# A minibinder against a Microbacterium PKD domain-containing protein

An arginine stood out at this site: it paired its backbone with a binder strand while its side chain formed a salt bridge. It belonged to the target, a PKD domain-containing protein from Microbacterium.

Target sequence: MSLLPQATIADVASFAPQPAALSSQPAGFAVAGLPVDFEIAAPQHIAAGTLFELPVTVRFTAEDVVIAPGDGSTLSVAGNARTPASHVYRSRGRFVATATVRYRAEVDLGRGWRPVAGLLDIPTAGYPIEVLEARGTLVDRACNEPPSGPGC

Starting binder, 63 residues: GRYYVSVKDEKEFEEIYNEVMEESKDKFLGLDEFVEKLNEVAKKRGYDKEKPENKKAFEVEEV

Every structure and binding verdict here came from computation, not experiment.

The binder's second strand ran along target Glu133 to Val139, passing that arginine, Arg135. Its two helices and their connecting loop covered a largely hydrophobic patch including target Pro26, Phe29, Val31 and Leu34. Each candidate was made from the best binder so far, the incumbent, and only improvements were carried forward. Residues are the binder's unless marked as the target's.

## The first helix and the paired strand

Candidate 1 combined Phe13Leu and Glu14Gly. Both original residues lay against target Leu34, and Phe13 also reached target Ala134. After these mutations, the binder was predicted to hold on far more loosely than the incumbent. No reliable pose emerged, perhaps because leucine filled less space or glycine weakened the helix.

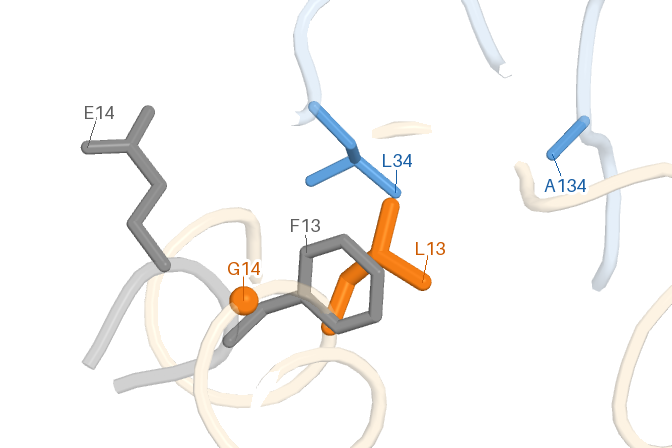
Phe13Leu and Glu14Gly near target Leu34 and Ala134, with old side chains gray, new ones orange and target residues blue. Dashes in these pictures mark polar contacts in a single prediction; a bond that most other predictions lack is treated as absent in the text.

Candidate 2 paired Phe13Tyr with Glu61Ser. Glu61 had bonded to the backbone of target Glu133 and formed the salt bridge with target Arg135. Together, the mutations appeared to disfavor predicted binding strongly. The binder could not be placed with confidence; a hydroxyl in hydrophobic surroundings or the missing charge could have been responsible.

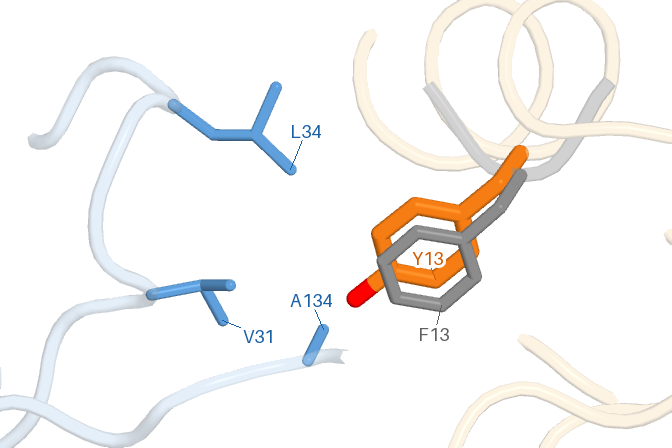
Phe13Tyr beside target Val31, Leu34 and Ala134.

Candidate 3 carried Ser24Pro, Gly30Ser and, in the paired strand, Glu61Pro. The Ser24 backbone had bonded to target Gln25, while Gly30 grazed target Ala27 and Phe29. The modelled grip loosened. Neither proline kept steady contact, the pose shifted, and pairing with target Thr137 and Val139 disappeared. Proline lacks an amide hydrogen and probably disturbed the helix, the strand or both.

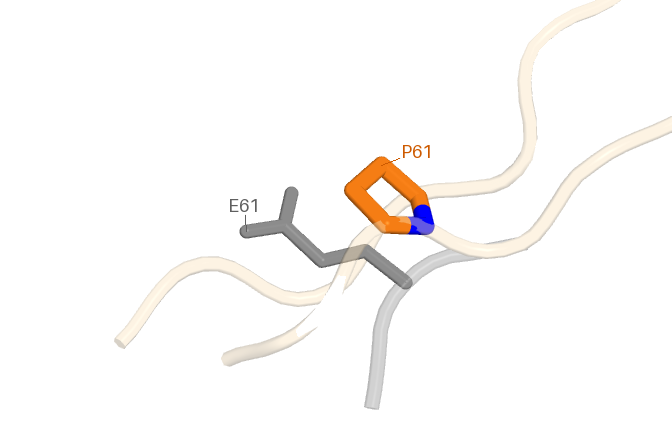
Glu61Pro, with the old binder laid onto the new pose.

Candidate 4 introduced Met21Trp, Leu29Ala and Val63Met. Met21 had touched target Gln25, Pro26 and Asp37, the Leu29 backbone had bonded to target Gln25 and Ala27, and Val63 had met target Arg92 and Glu130. The predicted outcome was a large loss. No dependable pose remained, so crowding by tryptophan was only a guess.

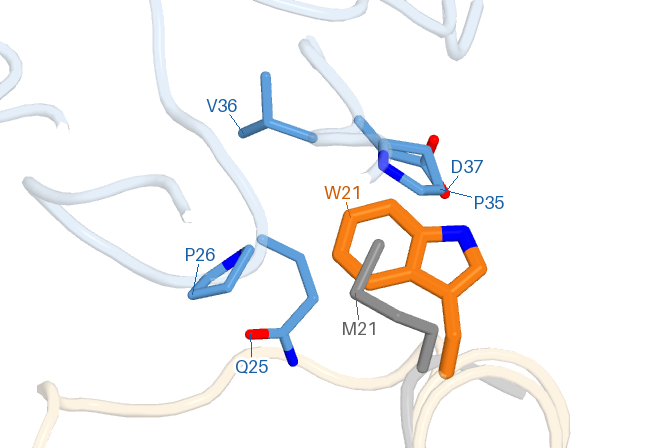
Met21Trp laid onto the earlier pose, near target Gln25, Pro26 and Asp37.

Candidate 5 made Leu29Ile, Pro52Leu and Phe58Tyr. Pro52 had lacked a steady partner, while Phe58 rested on target Arg135 and Gly136. The computed call: worse. Tyr58 added target Ala134, but Ile29 lost the bond to target Gln25, possibly because branching near the backbone strained the loop.

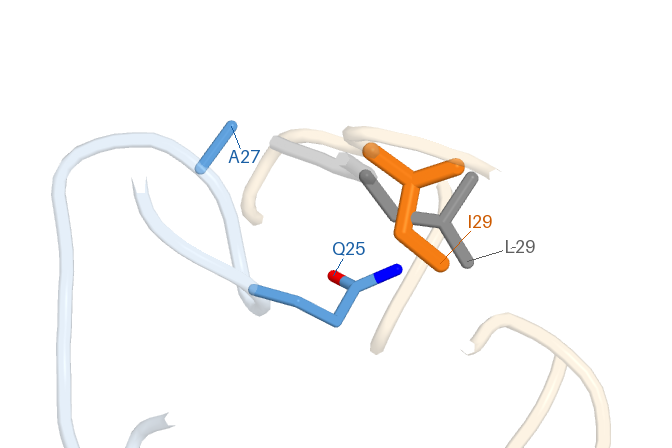
Leu29Ile with target Gln25 and Ala27.

## The strand entrance and the hydrophobic patch

Candidate 6 brought Glu53Tyr and Lys55Phe. Glu53 had made no lasting contact, and the Lys55 backbone had paired with target Val139. Afterwards, the binder was predicted to hold on more tightly, and it became the incumbent. Tyr53 found no steady partner and Phe55 only brushed the target strand, so their contacts did not explain the gain. Elsewhere, the Phe28 backbone bonded to target Gln25, and Phe58 moved onto target Ala134.

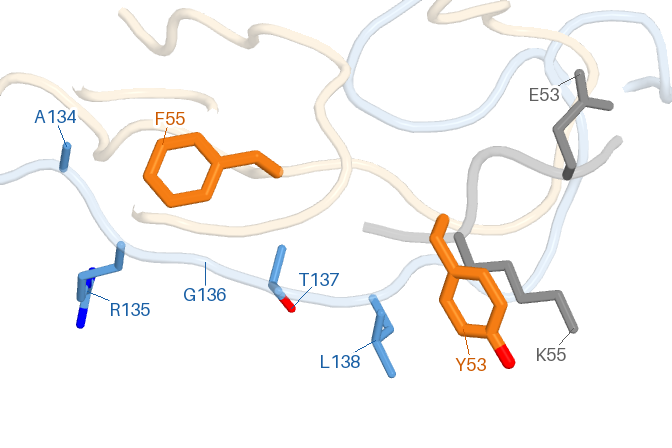
Lys55Phe and Glu53Tyr with target Ala134 to Leu138, the old binder laid onto the new pose.

Candidate 7 combined Glu14Arg, beside target Leu34, with Leu31Ile and Phe34Met. Leu31 had touched target Phe29 and Leu132, and Phe34 had covered target Pro26 and Phe29. The set appeared neutral for predicted binding. Met34 kept both partners and Ile31 lost target Leu132, a cost perhaps offset by a bond from Arg14 to the backbone of target Gly33.

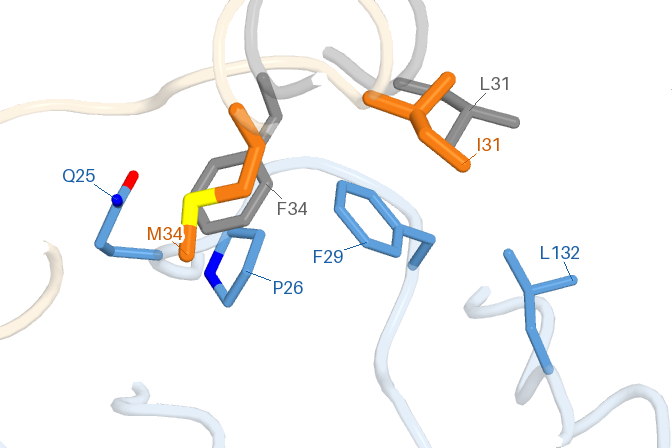
Phe34Met and Leu31Ile near target Pro26, Phe29 and Leu132.

Candidate 8 carried Tyr4Lys, Phe28His and Lys56Ser. Tyr4 had lain on target Pro150 and Gly151, and Phe28 on target Ser24 and Glu39, while Lys56 skimmed the target strand. The predicted grip slackened. His28 hydrogen-bonded to target Glu39, but the pose shifted, Lys4 lost target Pro150 and Ser56 had no steady contact. The polar bond may not have repaid the lost aromatic surface.

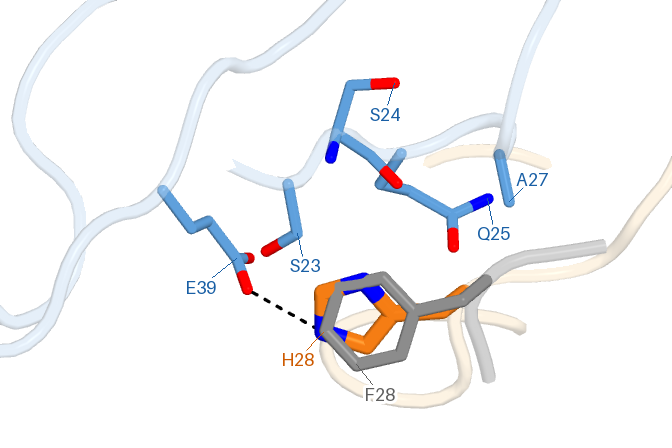
Phe28His near target Ser24, Gln25 and Glu39.

## The middle of the strand

Candidate 9 made Glu50Asp and Ala57Arg. Glu50 had lightly touched target Ala142 to Asn144, as Ala57 had target Glu133 to Arg135. Against the incumbent, the computed outcome was a loss. Neither new residue held a contact, and the binder shifted so that Tyr3 paired with target Glu133. Arginine may have been too bulky there.

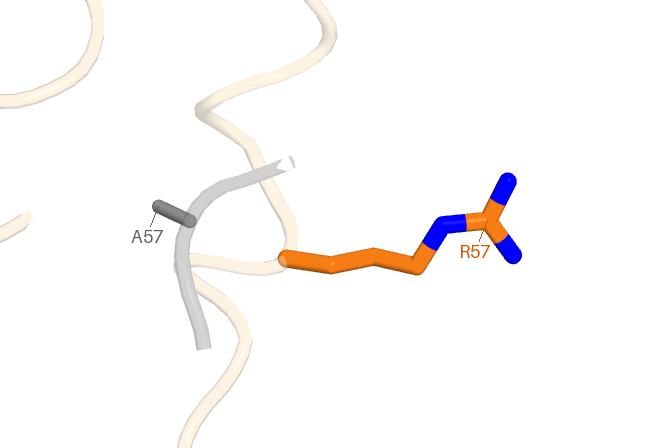
Ala57Arg, with the old binder laid onto the new pose.

Candidate 10 repeated Glu50Asp with Phe58Trp and Val60Leu. Phe58 had contacted target Val31 and Ala134, and Val60 had met target Leu132. The predicted call: better, and all three were kept. Trp58 spanned target Ala134 to Gly136, Leu60 reached target Val31 and Ala134, and backbone pairing returned at target Glu133 and Val139. Asp50 remained peripheral, so the larger hydrophobic side chains probably seated the strand.

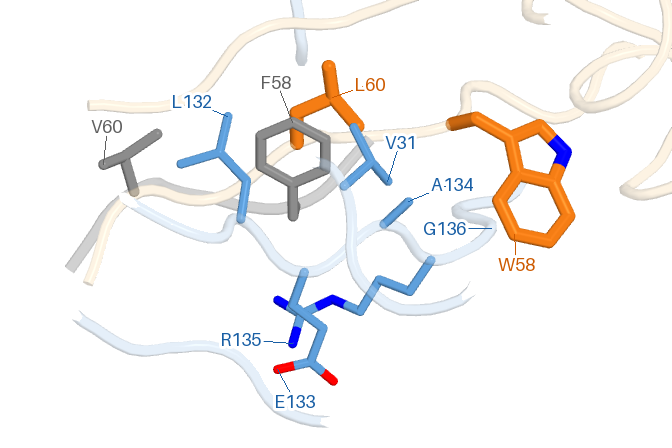
Phe58Trp and Val60Leu with target Val31 and Leu132 to Gly136, the old binder laid onto the new pose.

Candidate 11 combined Tyr4Lys, Lys56Tyr and the reversion Trp58Phe. Tyr4 had still covered target Pro150 and Gly151, while Lys56 grazed target Thr137 and Leu138. The resulting binder was expected to hold on more loosely. Phe58 kept the tryptophan's partners and Tyr56 bonded to the backbone of target Gly136, but Lys4 lost contact. The missing ring at position 4 or the smaller one at 58 could have mattered.

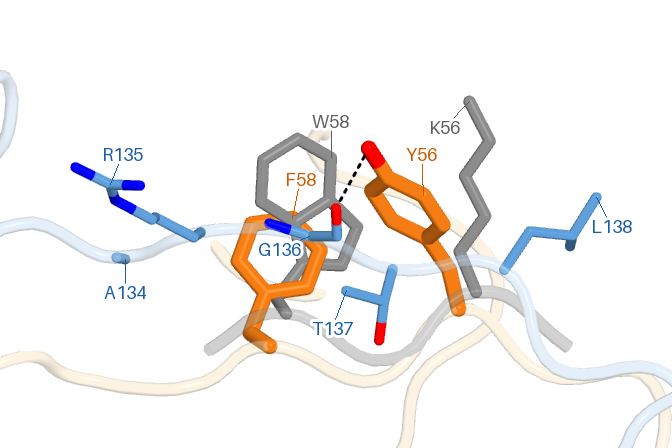
Trp58Phe and Lys56Tyr along target Ala134 to Leu138.

## The loops and the strand's end

Candidate 12 paired Phe28Val with Glu62Ala. Phe28 had covered target Ser23, Ser24 and Glu39, while Glu62 touched target Leu132 and the like-charged Glu130. The pair appeared to disfavor modelled binding. Both replacements made only glancing contact, suggesting that lost packing outweighed any relief from repulsion.

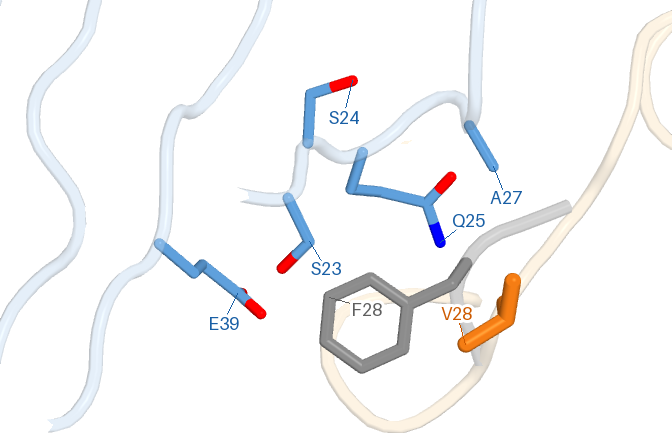
Phe28Val near target Ser23, Gln25, Ala27 and Glu39.

Candidate 13 introduced Phe28Tyr at that same site, with Tyr53Leu and Phe55Thr. Tyr53 had by then settled on target Asp140 and Arg141, and Phe55 paired with target Val139. The predicted grip stayed about the same. Leu53 and Thr55 preserved those contacts, while Tyr28 lay against target Glu39 and hydrogen-bonded to it. Either six-membered ring seemed acceptable at position 28.

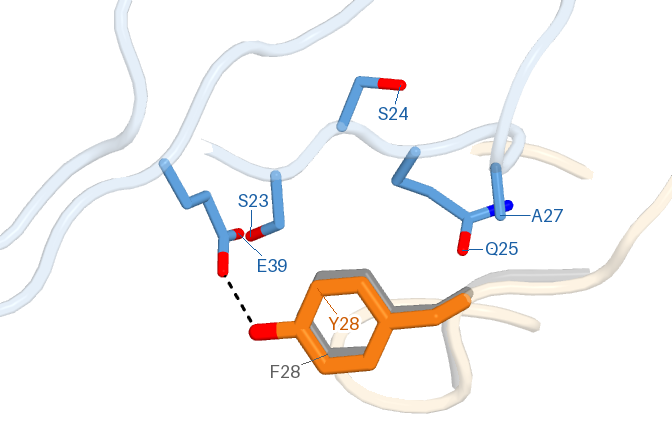
Phe28Tyr near target Ser24, Gln25 and Glu39.

Candidate 14 made Gly30Leu, Glu59Asp and Leu60Tyr. Gly30 had skimmed target Ala27 and Phe29, Glu59 had held target Arg135 by backbone and salt bridge, and Leu60 had covered target Val31 and Ala134. The computed outcome was a heavy loss. In a shifted pose, Tyr60 lay on target Arg92 to Arg94, and Asp59 neared the like-charged target Glu130. Tyrosine perhaps outgrew its space, or aspartate fell short of the arginine.

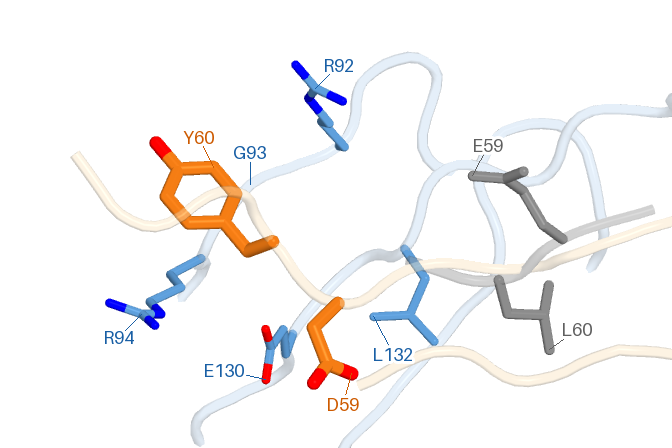
Leu60Tyr and Glu59Asp near target Arg92, Arg94 and Glu130, the old binder laid onto the new pose.

Candidate 15 combined Lys27Ile and Tyr53Leu. Lys27 had only brushed target Gln25, whereas Tyr53 rested on target Asp140 and Arg141. The predicted call: worse. The Ile27 backbone took over Phe28's bond to target Gln25, and Leu53 scarcely reached the target. Leucine had kept its contacts in candidate 13, so its effect probably depended on the accompanying mutations.

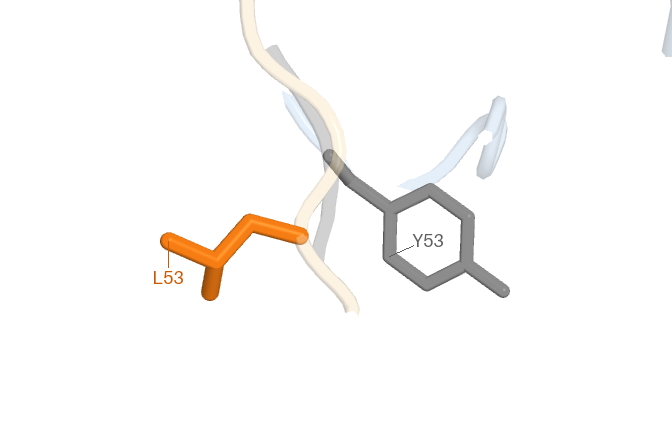
Tyr53Leu, with the old binder laid onto the new pose.

## Both strands and the helix face

Candidate 16 carried Tyr3His, Ser6Val and Lys56Glu. Of the old residues, only Lys56 had even grazed the target, at its Thr137 and Leu138. After these mutations, the binder was predicted to hold on more tightly and became the incumbent. Glu56 settled against target Thr137 and Pro52 against target Val139, while His3 and Val6 made no steady contact. Better strand seating was plausible, but no mutation could be credited alone.

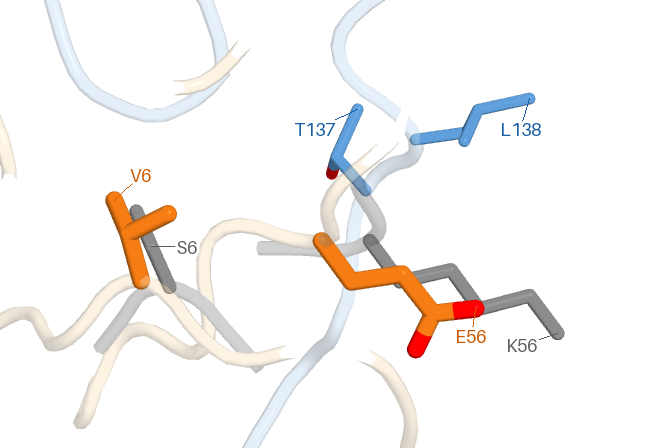
Lys56Glu and Ser6Val with target Thr137 and Leu138.

Candidate 17 paired Phe13Val with Tyr53Leu. Phe13 had touched target Ala134, and Tyr53 had remained on target Asp140 and Arg141. Together they appeared to disfavor computed binding sharply. Neither replacement held a contact, and valine was probably too short to stand in for the ring.

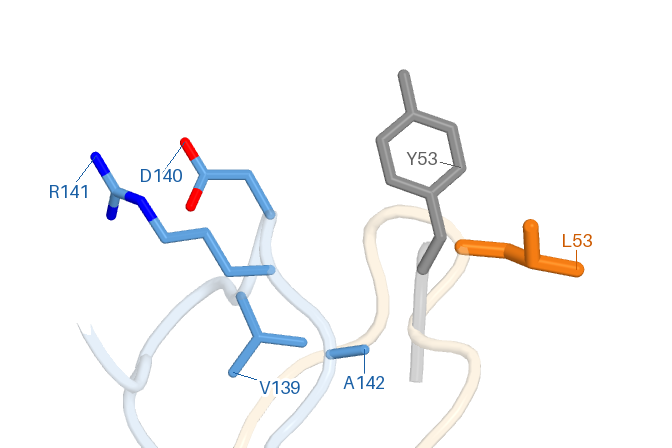
Tyr53Leu near target Val139 to Ala142.

Candidate 18 introduced Glu14Ile, Ser24Ile and Leu60His. Glu14 had met target Leu34, Ser24 had bonded to target Gln25, and Leu60 had covered target Val31 and Ala134. The modelled grip loosened greatly. Ile14 kept its partner, but Ile24 lost the bond, His60 lost contact, and the shifted strand unpaired from target Val139. Polar histidine likely suited the hydrophobic patch poorly.

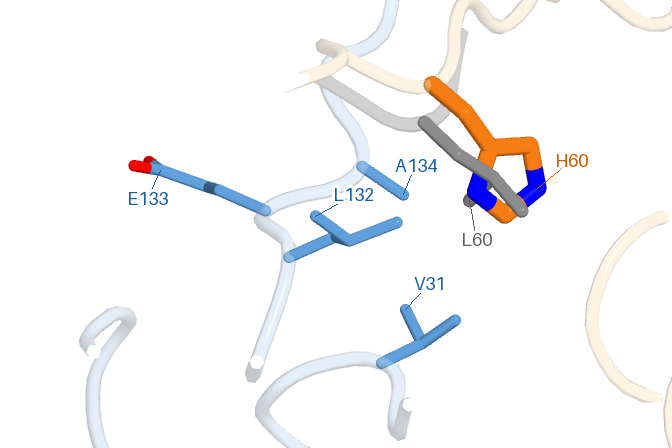
Leu60His near target Val31, Leu132 and Ala134.

## The whole interface

Candidate 16 was the best design, predicted to bind far better than the start and modelled with confidence. It carried Tyr3His, Ser6Val, Glu50Asp, Glu53Tyr, Lys55Phe, Lys56Glu, Phe58Trp and Val60Leu.

Final sequence: GRHYVVVKDEKEFEEIYNEVMEESKDKFLGLDEFVEKLNEVAKKRGYDKDKPYNFEAWELEEV

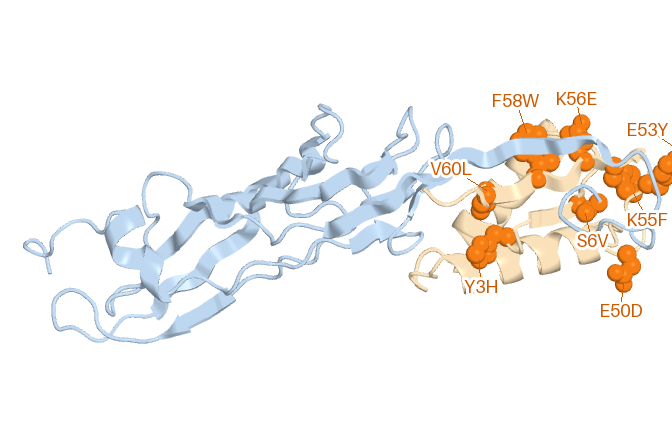
The final complex, with the target pale blue, the binder pale orange and side chains changed from the start as orange spheres.

Because mutations always came in groups, preferences at single positions remained inferences. The predictions favored a strand paired along target Glu133 to Val139, with a small Ala57, a broad Trp58 ring, an aliphatic Leu60 against target Val31 and Ala134, and glutamates at 59 and 61 near target Arg135. Around it, they favored Phe13, phenylalanine or tyrosine at 28, Tyr53 at the strand entrance, and hydrogen bonding to target Gln25. Tyr17, Met21, Leu31 and Phe34 supplied the remaining hydrophobic cover.

The predictions argued against replacing Phe13, shrinking Phe28, or placing lysine at 4, arginine at 57, a polar ring at 60, or proline in the contacting helix and strand.